An arginine on a loop of the target, a DUF1272 domain-containing protein, reaches between the heavy and light chains of an antibody Fv, where acidic and aromatic side chains surround it. Nothing here comes from an assay: the structures and all effects on binding are a model's predictions.

The target sequence: MLQLRPNCECCNRDLPNESLDARICTFECTFCSDCAESKLNNTCPNCRGELVRRPRRPAAALARNPASTERVFNPAGCTPA

The starting antibody: VH: EVKLEESGGGLVQPGGSMKLSCAASGFDIRRYYMDWVRQSPEKGLEWVAEIFGSKHGGAIHYAESVKGRFTVSRDDSKSSVYLQMNSLRAEDTGIYYCSGVNRGYWGQGTLVTVSA VL: QVVLTQSPGIMSASPGEKVTITCSASSSVKIMYWFQQKPGTSPKLWIYSTSNLASGVPARFRGSGSGTSYSLTISRMEAEDAATYYCQQDSSLPVTFGGGTKLEIK

Numbering runs sequentially along each chain. Residues labelled heavy or light are the antibody's, and the arginine is target Arg48. Each design is made from, and compared with, the best so far, called the baseline.

## Design 1: Light Ala54

With light Ala54 to Val, does the antibody become less sticky toward the target?

Result: No, it is predicted to be about equally sticky. In CDR-L2, alanine only grazes target Pro80 and Ala81. Valine rests against Ala81, but heavy Tyr105 loses that same contact, perhaps an even trade. Alanine stays.

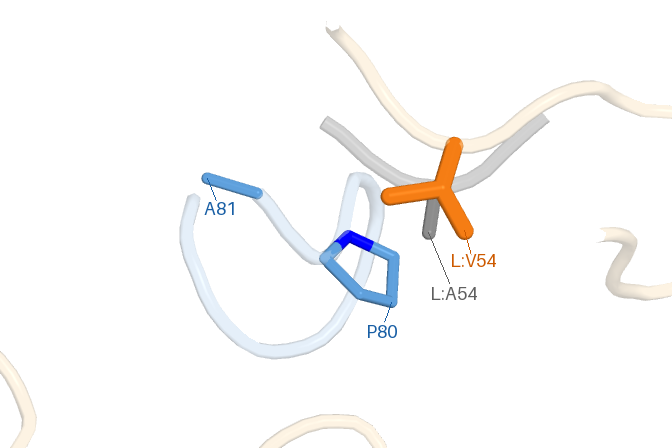
Light Ala54 to Val beside target Pro80 and Ala81, with the old side chain gray, the new one orange and the target's residues blue. The close-ups each come from a single predicted structure, whose polar contacts are dashed; the text follows the consensus of the predictions, so the two can differ.

## Design 2: Light Asp90

Should light Asp90 to Glu go into the affinity-maturation round?

Result: No; it seems to undermine predicted binding. This CDR-L3 aspartate forms a salt bridge with target Arg48. Glutamate keeps the charge and may simply be too long, but the modelled complex is too uncertain to tell. Aspartate stays.

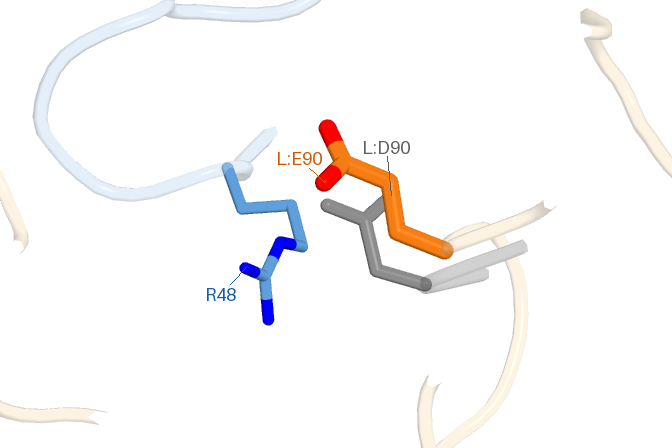
Light Asp90 to Glu, with target Arg48.

## Design 3: Heavy Arg103 and light Ile31

Do heavy Arg103 to Leu and light Ile31 to Leu raise binding?

Result: They don't; predicted binding falls sharply. In the baseline, the CDR-H3 arginine sits near the like-charged target Arg48, and the CDR-L1 isoleucine touches target Asn41. The variant has no reliable structure to explain the loss, and both mutations are dropped.

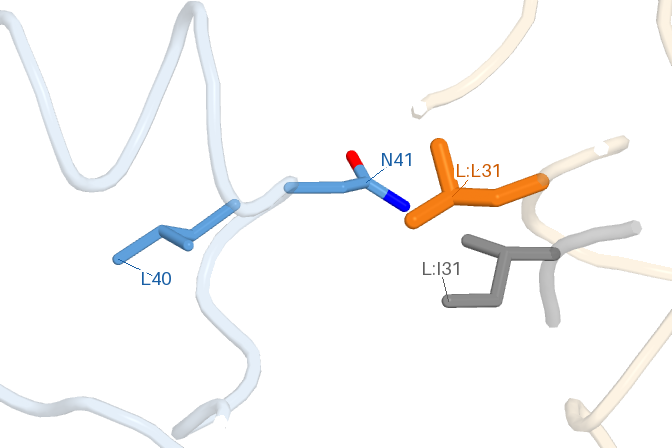
Light Ile31 to Leu, near target Leu40 and Asn41.

## Design 4: Light Ile31

Does light Ile31 to Met make the antibody less sticky?

Result: No, it is predicted to become stickier. Methionine keeps isoleucine's contact with target Asn41 and also reaches Thr43, suggesting that a longer, flexible side chain suits this loop. Neighbouring light Lys30 trades its hydrogen bond to target Thr43 for a backbone one to Asn41. This becomes the baseline.

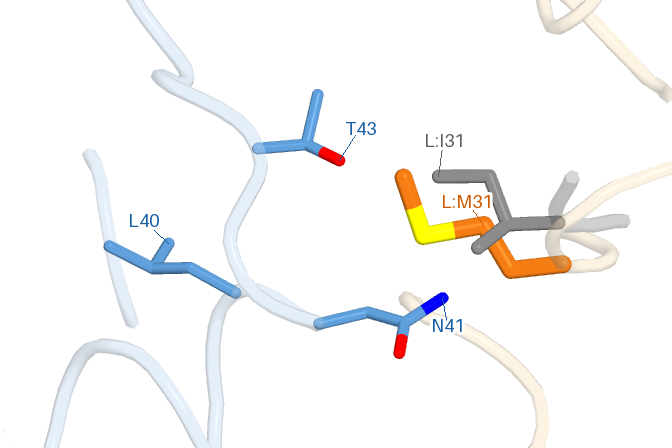
Light Ile31 to Met, with target Leu40, Asn41 and Thr43.

## Design 5: Heavy Tyr33 and Phe52

Should heavy Tyr33 to Phe and heavy Phe52 to Gly go forward?

Result: No; together they weaken predicted binding. Both original rings lie against target Arg48. The new CDR-H1 phenylalanine adds target Asn46 and Cys47, but glycine in CDR-H2 gives up contact with all of these. One ring may be unable to replace the pair, so the baseline stands.

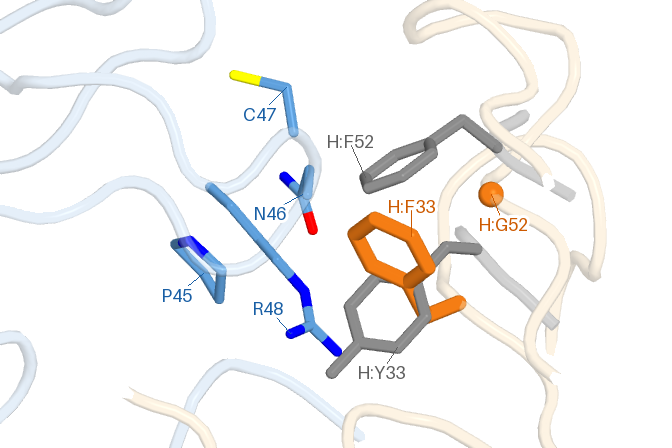
Heavy Tyr33 to Phe and Phe52 to Gly, with target Pro45 through Arg48.

## Design 6: Heavy Val101

Does heavy Val101 to Ala raise binding?

Result: It doesn't; predicted binding is about flat. Either side chain at this CDR-H3 position meets target Ala76, so valine's extra methyl groups appear to add little. The baseline keeps valine.

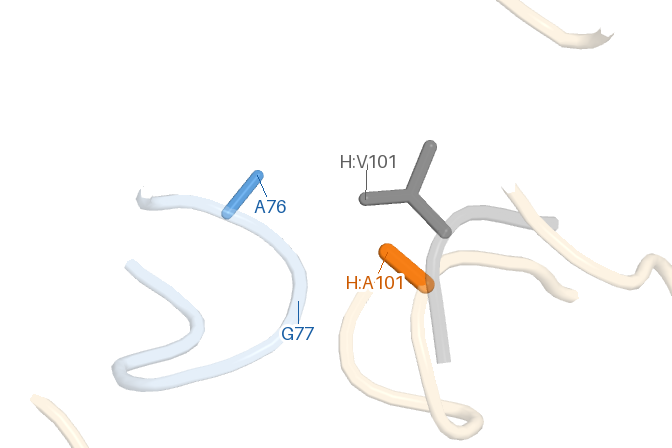
Heavy Val101 to Ala, beside target Ala76 and Gly77.

## Design 7: Heavy Glu50 and Tyr105

With heavy Glu50 to Asp and heavy Tyr105 to Arg, is the antibody less sticky?

Result: Yes, it is predicted to be less sticky. The shorter acid in CDR-H2 still pairs with target Arg48, while arginine in CDR-H3 only brushes target Ala81, where tyrosine lies snugly. Reduced reach or added positive charge could be responsible. Neither mutation is kept.

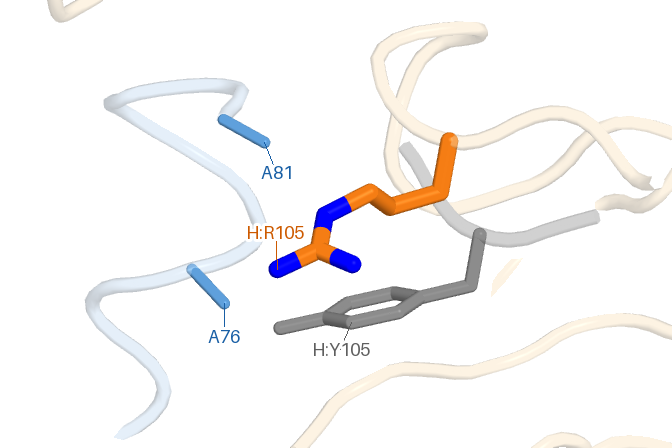
Heavy Tyr105 to Arg, with target Ala76 and Ala81.

## Design 8: Heavy Gly104 and light Met31

Do heavy Gly104 to Trp and light Met31 to Thr belong in the maturation round?

Result: No; they severely undermine predicted binding. In CDR-H3, where glycine hardly meets the target, tryptophan covers target Gly77 through Pro80, but light Tyr48 loses hold of target Cys78. Threonine also gives up methionine's packing on target Asn41 and Thr43. Crowding, lost packing or both may explain the drop.

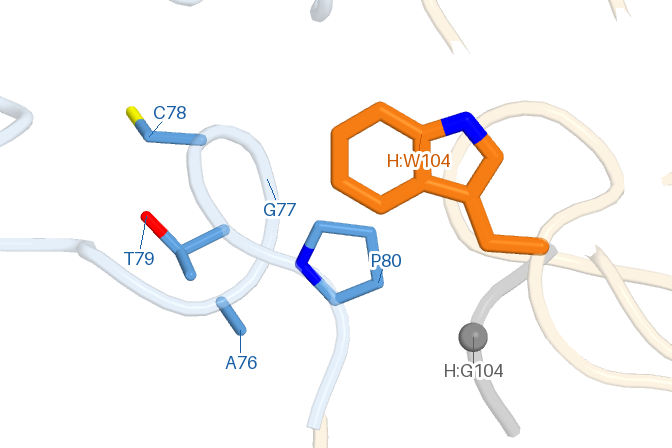
Heavy Gly104 to Trp, along target Ala76 through Pro80.

## Design 9: Heavy Tyr105

Can you say whether heavy Tyr105 to Val raises binding?

Result: It doesn't; computed binding is about level. Valine loses tyrosine's contact with target Ala81, so the ring seems dispensable. The salt bridge from heavy Arg31 to target Glu70 also disappears, without evident cost. The baseline is unchanged.

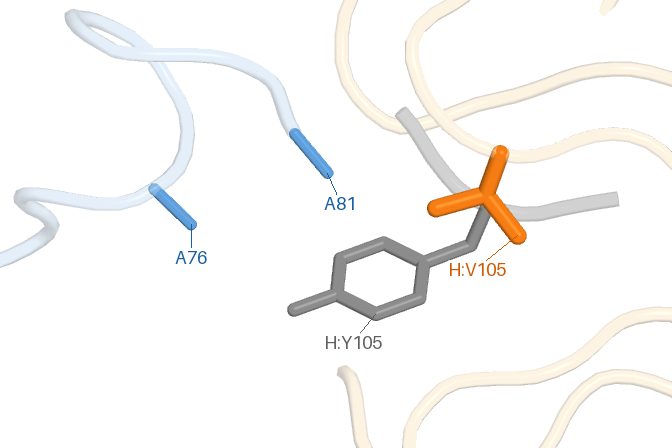
Heavy Tyr105 to Val, with target Ala76 and Ala81.

## Design 10: Heavy Tyr105 and light Ser49

Does pairing heavy Tyr105 to Val with light Ser49 to Tyr make the antibody less sticky?

Result: No, it becomes stickier in the prediction. In CDR-L2, serine's hydrogen bond to the target Lys39 backbone gives way to a ring lying against Leu40 and Asn41. Valine again leaves target Ala81 and is neutral alone, so the gain probably comes from the new tyrosine's broader surface. Both mutations enter the baseline.

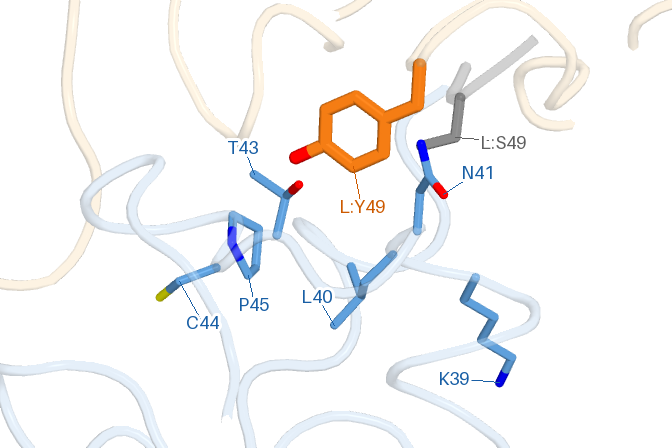
Light Ser49 to Tyr, with target residues including Lys39, Leu40 and Asn41.

## Design 11: Heavy Arg31 and light Asn52

Should heavy Arg31 to Ile and light Asn52 to Gly go into the maturation round?

Result: No; predicted binding is far weaker. Isoleucine in CDR-H1 loses arginine's salt bridge to target Glu70 and its packing against Val72. Glycine in CDR-L2 loses asparagine's hydrogen bond to the target Ser38 backbone. This design cannot separate those costs, and both mutations are discarded.

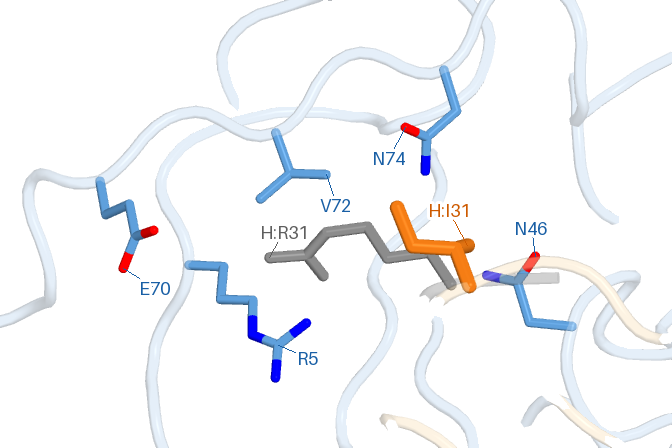
Heavy Arg31 to Ile, with target Arg5, Asn46, Glu70, Val72 and Asn74.

## Design 12: Heavy Glu50

Does heavy Glu50 to Leu raise binding?

Result: It doesn't; it lowers predicted binding. Uncharged leucine cannot keep glutamate's salt bridge to target Arg48. Light Tyr33 picks up a hydrogen bond to that arginine, but a neutral partner seems a poor substitute for an acid. Glutamate stays.

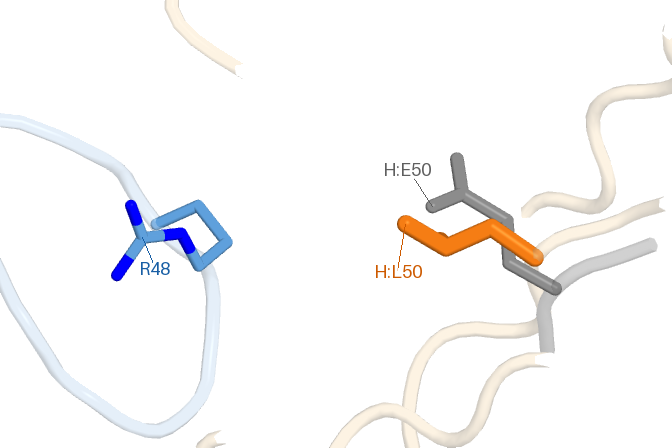
Heavy Glu50 to Leu, with target Arg48.

## Design 13: Heavy Gly104 and light Asp90

With heavy Gly104 to Leu and light Asp90 to Gln, does the antibody become less sticky?

Result: Yes, it is predicted to be much less sticky. Glutamine still touches target Arg48 but lacks the charge for a salt bridge. Leucine adds contact with target Ala76, while heavy Asn102 loses its packing on target Gly77 and Pro80. Lost charge and added bulk are both plausible causes, and the baseline stands.

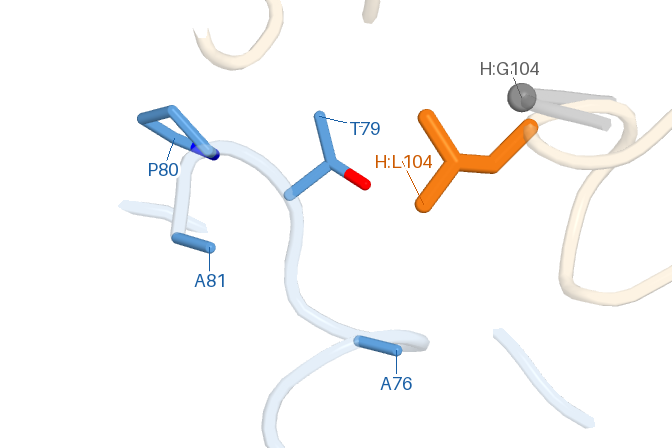
Heavy Gly104 to Leu, with target Ala76, Thr79, Pro80 and Ala81.

## Design 14: Heavy Arg31

Should heavy Arg31 to Asn go forward?

Result: No; it greatly undermines predicted binding. Asparagine escapes the like charge of target Arg5, but loses the Glu70 salt bridge and only skims Val72. CDR-H3 contacts with target Pro45, Ala76 and Gly77 also slip. Since design 9 loses the bridge harmlessly, arginine's length and packing probably matter alongside its charge.

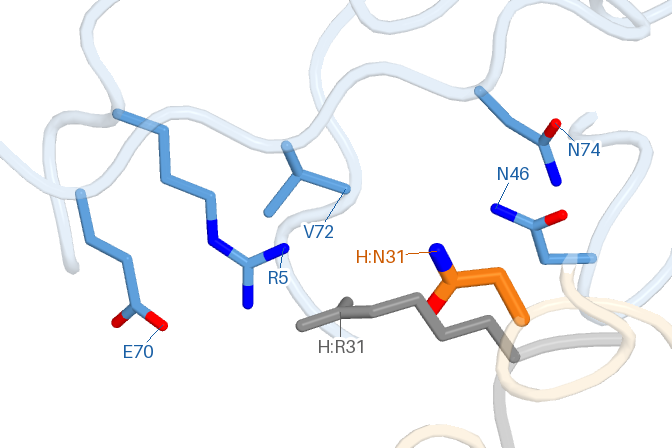
Heavy Arg31 to Asn, with target residues including Arg5, Glu70 and Val72.

## Design 15: Heavy Val101

On the current baseline, does heavy Val101 to Ala raise binding?

Result: It does, in the prediction. Alanine keeps valine's contact with target Ala76, and heavy Tyr32 now settles against that residue and hydrogen-bonds to its backbone. The smaller side chain may make room for the ring. The same mutation is neutral in design 6, so its value appears to depend on the mutations adopted since. It joins the baseline.

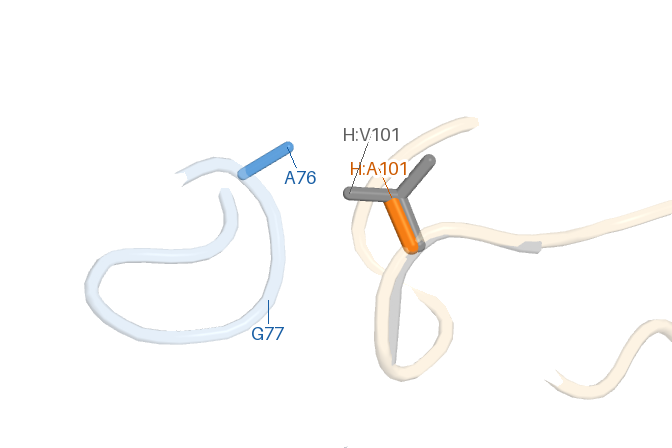
Heavy Val101 to Ala, with target Ala76 and Gly77.

## Design 16: Light Tyr48

Is the antibody less sticky with light Tyr48 to His?

Result: Yes, it is modelled as far less sticky. This framework tyrosine lies against target Pro80 and hydrogen-bonds to the backbones of Lys39 and Cys78. Histidine makes no lasting contact, perhaps because its smaller, more polar ring suits the proline poorly. Tyrosine stays.

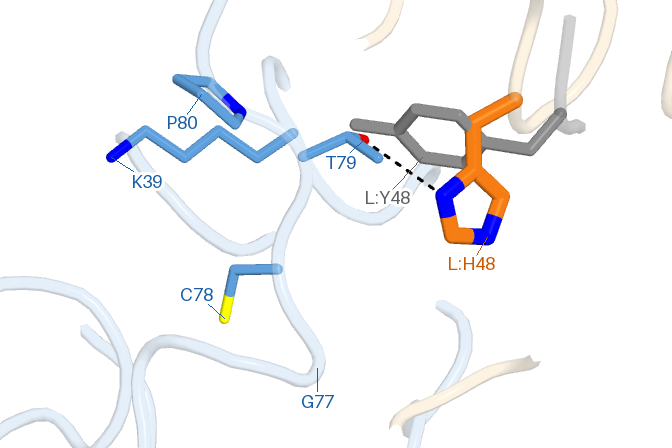
Light Tyr48 to His, with target Lys39 and Gly77 through Pro80.

## Design 17: Heavy Tyr33 and His56

Should heavy Tyr33 to Leu and heavy His56 to Asn enter the maturation round?

Result: No; predicted binding drops steeply. Leucine only grazes target Arg48, where tyrosine offers a flat face of the kind arginine often favors. Asparagine in CDR-H2 keeps histidine's contacts with target Phe27 and Asn46 but loses Cys29. Either missing ring could matter, and the baseline keeps both.

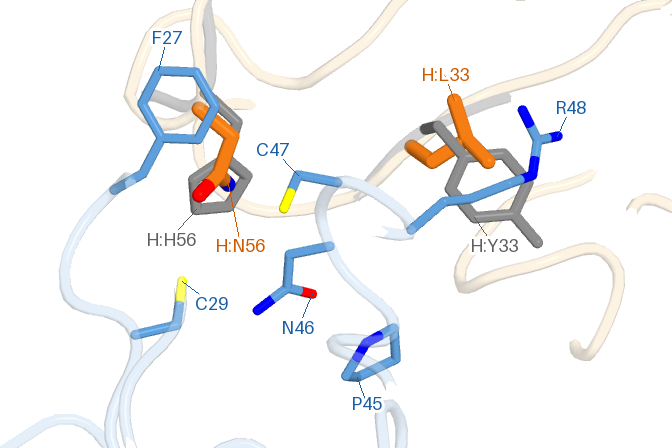
Heavy Tyr33 to Leu and His56 to Asn, with target Phe27, Cys29 and Pro45 through Arg48.

## Design 18: Light Tyr48

Does light Tyr48 to Phe raise binding?

Result: It doesn't; predicted binding is about flat. Phenylalanine loses the hydrogen bonds to target Lys39 and Cys78 but still rests on Pro80. Set beside the histidine result, this suggests that the hydrophobic ring matters more than the hydroxyl. The baseline retains tyrosine.

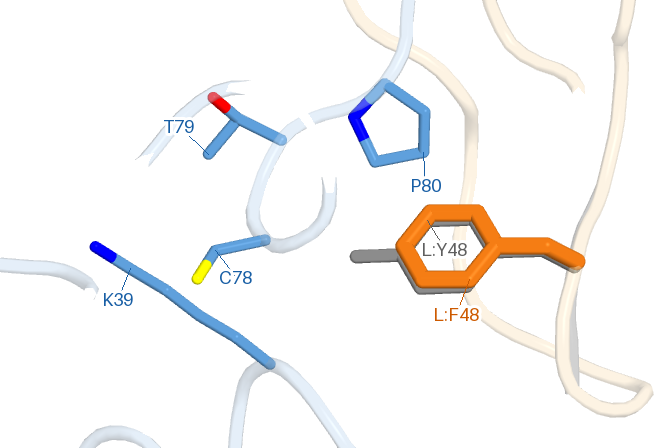
Light Tyr48 to Phe, with target Lys39, Cys78, Thr79 and Pro80.

## The best design

Design 15 is the best overall, with far better predicted binding than the start and a confidently modelled interface. It carries light Ile31 to Met, light Ser49 to Tyr, heavy Val101 to Ala and heavy Tyr105 to Val.

Its sequence: VH: EVKLEESGGGLVQPGGSMKLSCAASGFDIRRYYMDWVRQSPEKGLEWVAEIFGSKHGGAIHYAESVKGRFTVSRDDSKSSVYLQMNSLRAEDTGIYYCSGANRGVWGQGTLVTVSA VL: QVVLTQSPGIMSASPGEKVTITCSASSSVKMMYWFQQKPGTSPKLWIYYTSNLASGVPARFRGSGSGTSYSLTISRMEAEDAATYYCQQDSSLPVTFGGGTKLEIK

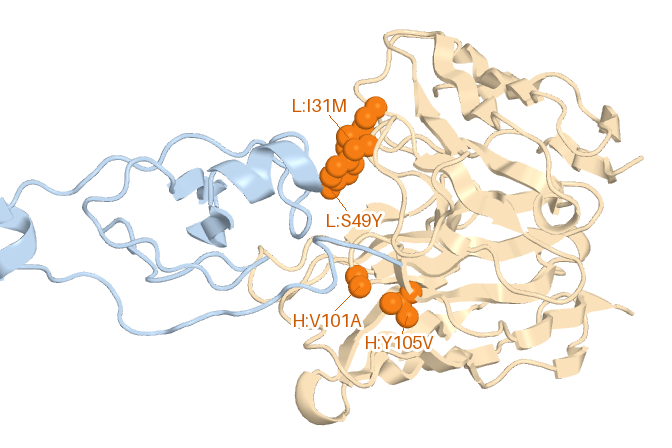
The whole final complex, with the target pale blue, the antibody pale orange and side chains that differ from the start as orange spheres.

## What this target wants

The predictions favor surrounding target Arg48 with acids at heavy Glu50 and light Asp90, and with rings at heavy Tyr33 and Phe52. They also favor a long, positive heavy Arg31 reaching target Glu70 and Val72, and tyrosine or phenylalanine at light position 48 against target Pro80.

Around target Leu40 to Thr43, added packing appears to help, from light Tyr49 and, at least when first introduced, light Met31. In heavy CDR-H3, small residues are favored: alanine at 101, depending on its surroundings, and probably glycine at 104. Heavy position 105 accepts tyrosine or valine.

The predictions argue against neutralizing the acids, lengthening light Asp90, shortening heavy Arg31 or placing histidine at light position 48. Bulk at heavy 104 and loss of the rings at heavy 33, 52 or 56 also look risky, though those warnings rest only on paired mutations.